The target is a Rap1a immunity protein domain-containing protein from Rhodobacterales, and the sequence used may be a single domain of it. The site is a largely helical surface that mixes charged, polar and hydrophobic side chains.

Target sequence: MARLRSLCLAALCALTATPAPAPAPAPAQPVPLPVLAKDLLGPCQDADNDARDGFLSELECIGFIAGFVAALEVSDGPPLCLPDTNREDAIRRAYVRWVHASFSKRAKLPVGVALKAALDESFGCE

The binder is a nanobody, whose three variable loops are CDR1, CDR2 and CDR3.

Starting sequence: QVQLVESGGGLVQVGGSLRLSCVVSGSTSSDYVIGWYRQAPGKRREMVADIFPSGYTYYAGSVKGRFTISRDNAKKTSYLQMNNVKPEDTGVYYCRLFGDDSYWGQGTQVTVSS

Backbone model:
Amino acid sequence: MARLRSLCLAALCALTATPAPAPAPAPAQPVPLPVLAKDLLGPCQDADNDARDGFLSELECIGFIAGFVAALEVSDGPPLCLPDTNREDAIRRAYVRWVHASFSKRAKLPVGVALKAALDESFGCE
Amino acid sequence: QVQLVESGGGLVQVGGSLRLSCVVSGSTSSDYVIGWYRQAPGKRREMVADIFPSGYTYYAGSVKGRFTISRDNAKKTSYLQMNNVKPEDTGVYYCRLFGDDSYWGQGTQVTVSS
Repeated sequence: MARLRSLCLAALCALTATPAPAPAPAPAQPVPLPVLAKDLLGPCQDADNDARDGFLSELECIGFIAGFVAALEVSDGPPLCLPDTNREDAIRRAYVRWVHASFSKRAKLPVGVALKAALDESFGCE
Repeated sequence: QVQLVESGGGLVQVGGSLRLSCVVSGSTSSDYVIGWYRQAPGKRREMVADIFPSGYTYYAGSVKGRFTISRDNAKKTSYLQMNNVKPEDTGVYYCRLFGDDSYWGQGTQVTVSS
């Protein structure tokens, strides 16, 4: 395997003034973790949008919901009757509806309290 | 006390149209979400459509493009326009109000005949 590339790069770069490279893209800013019910609304509403930003919001919303449901399944809470298909989408829609149904009171709740309440309202077993 | 009364149900032929109404009484605001649900015999109650105070709507996939939800805040009434009905649309249709508390109507029967 010839290593001629090292010599070429050093010699040729010294003789040619290349334009400064474009700045590297800034590192992605960390996405704030949701604390209040309103913090999850943006991601969960934007998931209805087919734009590229809607895809990232969908991942944030669905990821939070999936993690929350997984934690509930190992807890000693009352059982939920979740749909057999599209369960995360059904939960997302129930959450958005629940928070908006009494926004001034519910938007300020801790996000887990709000999500649990939405689950109990829409998917509580009889 | 909030009450919901559905009307407009009945017999409709396959491919026909029917409009359901839901009158809300006892509420002092229009800052609530209205949902329409249906229950076929032997099945669980399922969501059909939601309408938000802003006018934003959501539809179940099985009715999208055929049903239209609307609301008239002055009349405190929600409408479900059912077009191109199919036999699987047969069931009891309920409206539901989502506010500080949640309320159900008593239901209206829709029967799609072949």

All structures and binding changes described here are computed predictions, not experimental observations. Residues are numbered sequentially along each chain, not by an antibody scheme. Each variant mutates the working design, the best binder so far.

The starting design has no reliable pose on the target, so its CDR1 residue Asp31 has no assignable contacts. What follows from mutating aspartate 31 to glutamate?

Result: Predicted binding is greatly improved, and this becomes the working design. Glu31 lies against target Ser102, Phe103 and Ser104, hydrogen bonding to the backbone of the last two and to the Ser104 side chain. The extra methylene probably brings the carboxylate within reach of these donors.

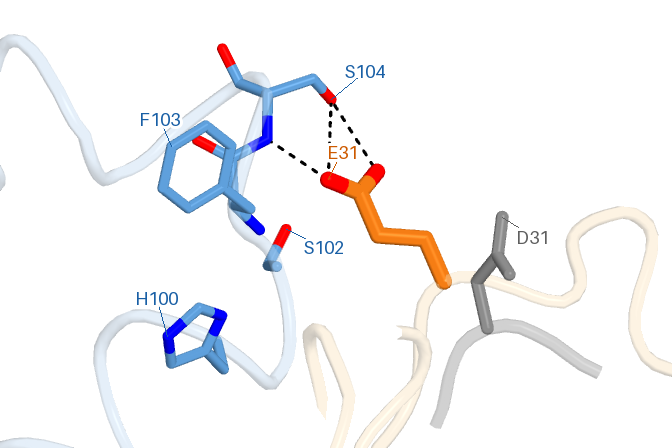
Aspartate 31 to glutamate, with the old side chain gray, the new one orange, and target His100, Ser102, Phe103 and Ser104 blue. These views use one predicted model apiece and draw its polar contacts as dashes; only those that persist from model to model count as bonds in the text.

In CDR2, Phe52 rests on target Val96, Arg97 and His100. How does phenylalanine 52 to methionine fare?

Result: The variant comes out ahead in the prediction and is kept. Met52 touches the same residues, while binder Pro53 gains contact with target His100, and binder Tyr56 with target Gln45 and Val96. A flexible hydrophobic chain may let the loop settle closer than a rigid ring does.

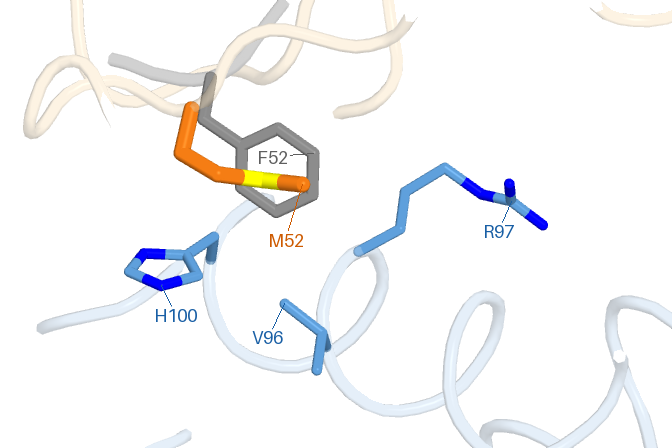
Phenylalanine 52 to methionine, beside target Val96, Arg97 and His100.

Binder Met52 covers that patch, Tyr56 hydrogen bonds to target Asp48 and the Gln45 backbone, and CDR3's Gly99 grazes target Ala101 and Arg106. What happens with methionine 52 to phenylalanine, tyrosine 56 to aspartate and glycine 99 to serine?

Result: The combination is predicted to be very damaging and is discarded. No dependable pose remains. Losing the tyrosine ring and putting an acid near target Asp48 may compound the loss of methionine.

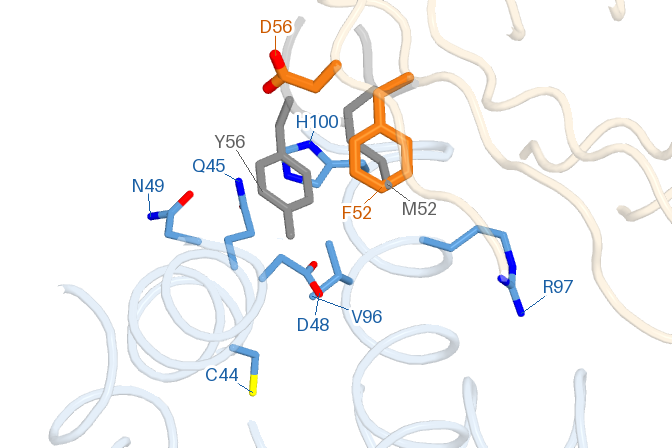
Methionine 52 to phenylalanine and tyrosine 56 to aspartate, near target Gln45, Asp48, Val96 and His100.

Near Tyr56 and its bonds to target Gln45 and Asp48, binder Tyr58 leans on target Asp48 and Arg93, while CDR1's Tyr32 brushes target Ala101. What of tyrosine 32 to isoleucine, tyrosine 56 to serine and tyrosine 58 to arginine?

Result: Predicted binding is sharply reduced, so the working design stands. The binder cannot be placed with confidence. Lost aromatic packing and a positive charge near target Arg93 are both plausible causes.

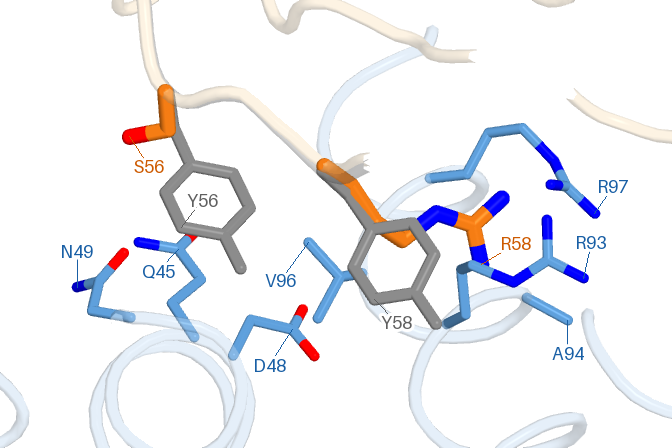
Tyrosine 58 to arginine and tyrosine 56 to serine, laid onto the earlier pose near target Gln45, Asp48 and Arg93.

Binder Glu31 engages target Ser102 through Ser104. With Met52 now present, what does reverting glutamate 31 to aspartate do?

Result: The reversion is inferior by the score, and glutamate stays. Asp31 only skims target His100, Ala101, Ser102 and Ser104, without the hydrogen bonds. Since the charge is the same, reach appears to be what matters.

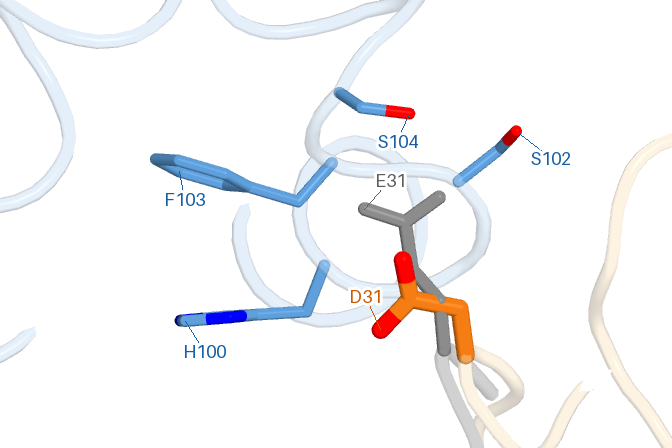
Glutamate 31 to aspartate, beside target Ser102, Phe103 and Ser104.

Binder Tyr56 still bonds to target Gln45 and Asp48, Tyr58 meets target Asp48 and Arg93, and Gly99 grazes target Ala101 and Arg106. How do tyrosine 56 to phenylalanine, tyrosine 58 to glutamine and glycine 99 to serine perform together?

Result: The set is predicted to be advantageous, and all three are carried forward. Phe56 gives up the hydrogen bonds but stays against target Gln45 and Val96. Gln58 contacts target Arg93 and Val96 and hydrogen bonds to the Arg93 backbone, while Ser99 remains peripheral. Binder Asp50 and Phe98 gain packing with target Arg97 and Glu121, respectively, as binder Glu31 and Pro53 lose some. The new backbone bond may help, but no mutation is isolated.

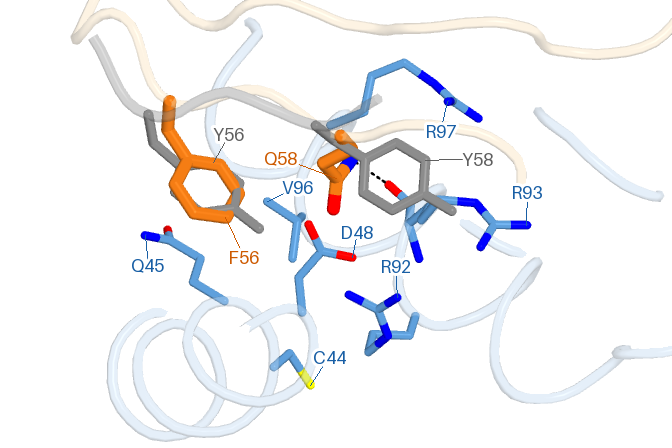
Tyrosine 58 to glutamine and tyrosine 56 to phenylalanine, near target Gln45, Asp48, Arg93 and Val96.

CDR1's Val33 nestles against target Arg97, His100 and Ala101, and binder Phe56 against target Gln45 and Val96. CDR3's Asp100 hydrogen bonds to target Ser102 and forms a salt bridge with target Lys105. What comes of valine 33 to threonine, phenylalanine 56 to threonine and aspartate 100 to glutamine?

Result: This variant falls far behind in the prediction and is dropped. It has no trustworthy pose, perhaps because two hydrophobic side chains turn polar just as a charge pair disappears.

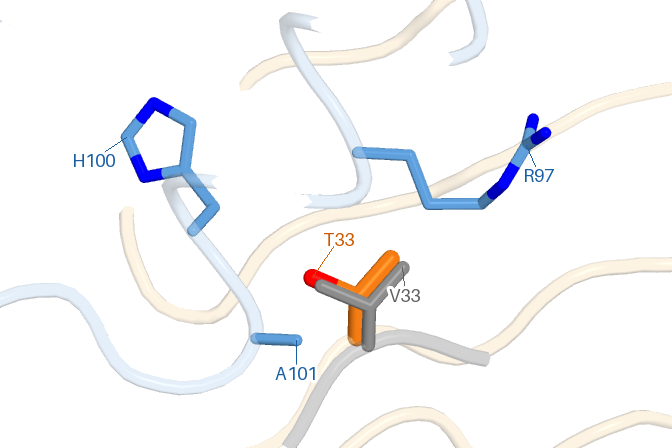
Valine 33 to threonine, beside target Arg97, His100 and Ala101.

CDR2's Thr57 makes only glancing contact with target Asp48. What is the effect of threonine 57 to alanine?

Result: Predicted binding is essentially unchanged, and threonine is retained. Ala57 touches target Asp48 just as lightly, and binder Glu31 regains contact with target Phe103. The threonine side chain seems to contribute little.

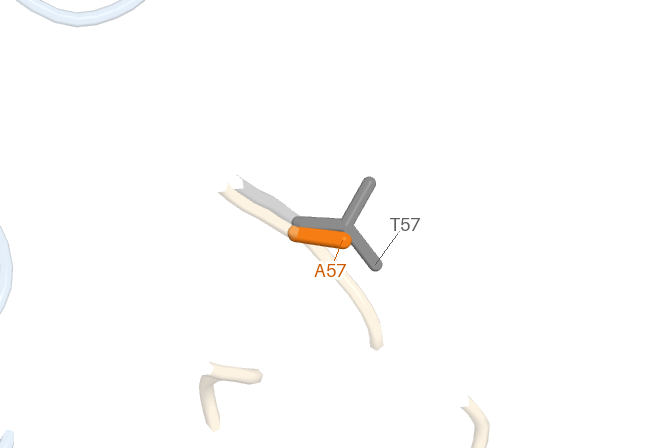
Threonine 57 to alanine, with no target residue near enough to draw.

Ser29 in CDR1 and Ser54 in CDR2 have no consistent partners, whereas CDR3's Phe98 lies on target Arg97 and Glu121. Where do serine 29 to proline, serine 54 to threonine and phenylalanine 98 to serine lead?

Result: The variant is superior by the score and becomes the working design. Pro29 makes no lasting contact, Thr54 grazes target His100, and Ser98 grazes target Arg97 and Ala101. Binder Glu31 recovers its packing with target Phe103 and Ser104, although binder Arg96 now sits near the like-charged target Arg97. Proline might steady CDR1, but the contacts do not clearly explain the gain.

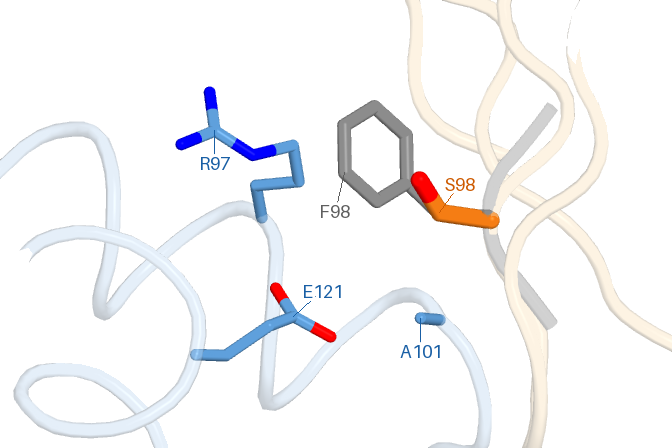
Phenylalanine 98 to serine, near target Arg97, Ala101 and Glu121.

Binder Phe56 spans target Gln45 and Val96. How does phenylalanine 56 to leucine compare?

Result: Leucine is predicted to be tolerated, with no clear gain, so phenylalanine stays. Leu56 still meets target Gln45, but neither it nor binder Met52 packs against target Val96. An aliphatic side chain apparently suffices here.

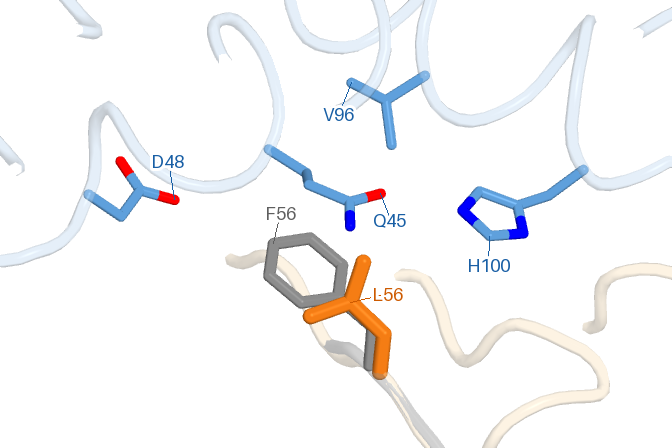
Phenylalanine 56 to leucine, near target Gln45, Asp48, Val96 and His100.

In CDR2, Pro53 brushes target His100, Phe56 covers target Gln45 and Val96, and the Tyr59 backbone hydrogen bonds to target Arg93. What about proline 53 to arginine, phenylalanine 56 to aspartate and tyrosine 59 to leucine?

Result: Predicted binding is reduced, and none is kept. Arg53 finds no stable partner, Asp56 trades packing for a hydrogen bond to target Gln45, and Leu59 preserves the backbone bond. Binder Met52 also loses contact with target Arg97, so poorer CDR2 packing is a likely cause.

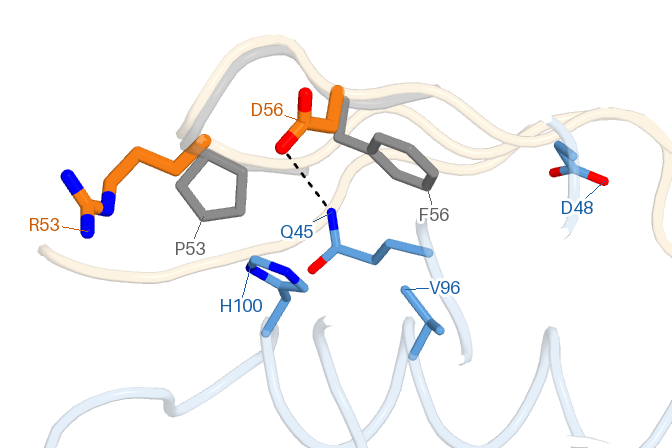
Phenylalanine 56 to aspartate and proline 53 to arginine, near target Gln45, Val96 and His100.

Binder Gln58 sits against target Arg93 and Val96, bonding to the Arg93 backbone. What does glutamine 58 to lysine do?

Result: The mutation is predicted to be severely damaging and is rejected. No reliable pose emerges. Lysine probably suffers repulsion from target Arg93 and Arg97, and may not reproduce the amide's hydrogen bond.

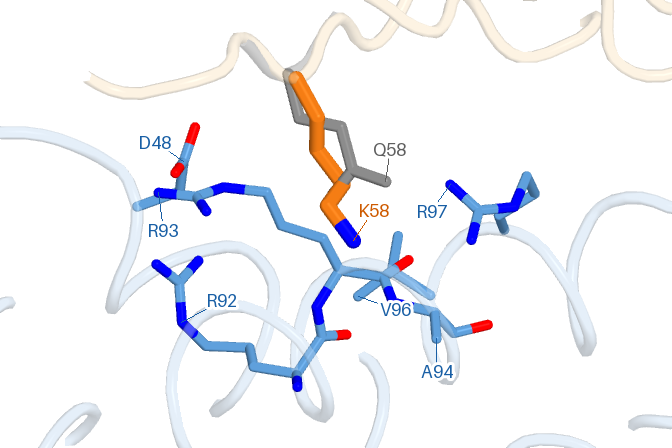
Glutamine 58 to lysine, laid onto the earlier pose near target Arg92, Arg93, Val96 and Arg97.

CDR3's Asp101 has no persistent contact with the target. How does aspartate 101 to glycine fare?

Result: It comes out about level in the prediction and is not adopted. Gly101 likewise has no steady partner, consistent with a position outside the interface.

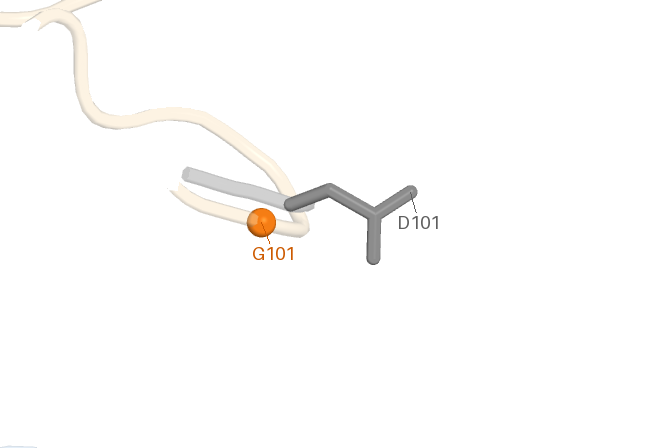
Aspartate 101 to glycine, with no target residue close enough to show.

The backbone of binder Ser99 hydrogen bonds to target Arg106. What follows from serine 99 to glycine?

Result: Predicted binding is about unchanged, and serine remains. Gly99 only skims target Ala101 and Arg106, suggesting that the backbone bond adds little.

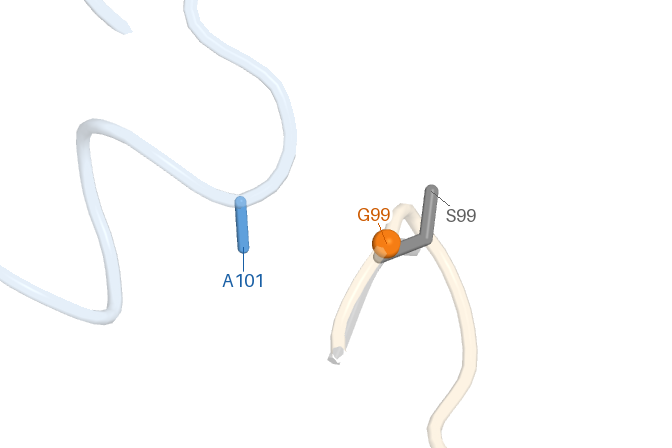
Serine 99 to glycine, beside target Ala101.

Binder Phe56 and Gln58 together cover target Gln45, Arg93 and Val96, and binder Ser99 bonds to target Arg106. What happens with phenylalanine 56 to tryptophan, glutamine 58 to arginine and serine 99 to valine?

Result: The variant is far inferior by the score and is set aside. Its placement is uncertain. A positive charge at 58 is again suspect, though added bulk at 56 or 99 could contribute.

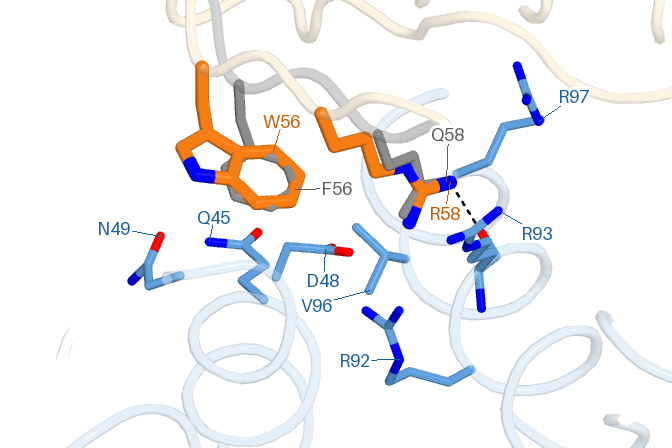
Glutamine 58 to arginine and phenylalanine 56 to tryptophan, near target Gln45, Arg93, Val96 and Arg97.

Binder Met52, Phe56 and Gln58 surround target Val96 and between them reach target Gln45, Arg93, Arg97 and His100. What of methionine 52 to glutamate, phenylalanine 56 to tyrosine and glutamine 58 to tyrosine?

Result: The combination comes out behind in the prediction and is not kept. The pose shifts: Glu52 hydrogen bonds to target His100, Tyr56 meets target Gly42 and Gln45, and Tyr58 bonds to the backbone of target Leu41. Binder Val33 and Pro53 pick up target Phe103, but binder Glu31 loses its bonds to the target backbone, which may outweigh the new contacts.

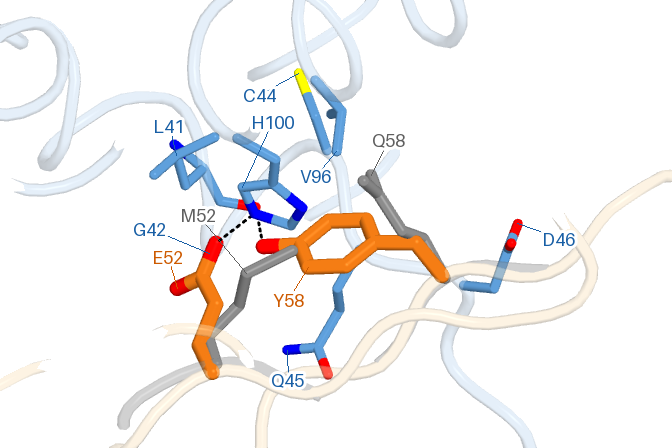
Glutamine 58 to tyrosine and methionine 52 to glutamate, with the old binder laid onto the new pose near target Leu41, Gln45, Val96 and His100.

Binder Tyr32 grazes target Ala101, Phe56 rests on target Gln45 and Val96, and Ser99 bonds to target Arg106. How do tyrosine 32 to histidine, phenylalanine 56 to leucine and serine 99 to threonine compare?

Result: They are predicted to be tolerated, leaving the working design as it is. His32 hydrogen bonds to the backbone of target Ala101, Leu56 keeps only target Gln45, and Thr99 touches the target lightly. Binder Glu31 loses contacts with target Ser102 and Phe103, so gains and losses may cancel.

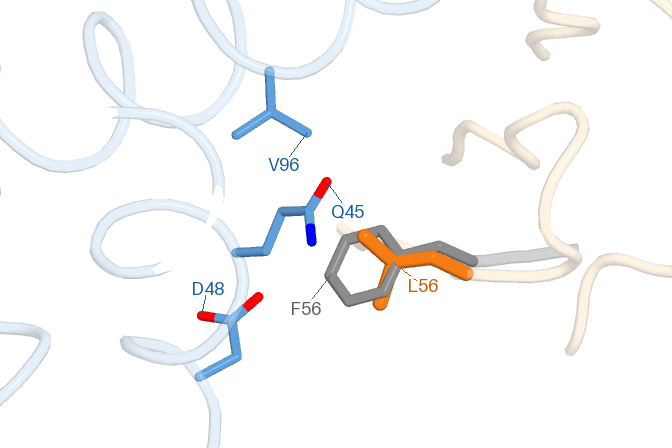
Phenylalanine 56 to leucine, beside target Gln45, Asp48 and Val96.

The best design overall carries Pro29, Glu31, Met52, Thr54, Phe56, Gln58, Ser98 and Ser99. Its predicted binding is greatly improved over the start, with a confidently modelled interface.

Final sequence: QVQLVESGGGLVQVGGSLRLSCVVSGSTPSEYVIGWYRQAPGKRREMVADIMPTGFTQYAGSVKGRFTISRDNAKKTSYLQMNNVKPEDTGVYYCRLSSDDSYWGQGTQVTVSS

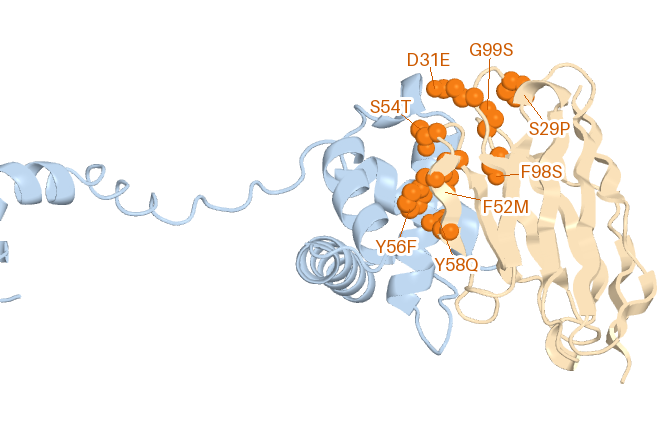
The final complex, with the target pale blue, the binder pale orange and side chains that differ from the start as orange spheres.

The predictions favor a binder with glutamate at 31, long enough to reach the backbone of target Phe103 and Ser104. They favor hydrophobic cover around target Gln45, Val96, Arg97 and His100, supplied by valine at 33, methionine rather than phenylalanine at 52, and phenylalanine or leucine at 56. Neutral glutamine at 58 suits the backbone of target Arg93.

In the model, binder Asp50, Asp100 and Arg96 form salt bridges with target Arg97, Lys105 and Glu121, respectively. Framework Tyr37, Met47 and Lys64 add contacts with target Arg97, Arg93 and Asp48, though none of these supporting interactions is tested alone. Binder positions 57, 99 and 101 accept smaller residues.

The predictions most clearly disfavor a positive charge at 58 and a shorter acid at 31. Small polar or acidic residues at 56 also look unfavorable, although they appear only alongside other mutations.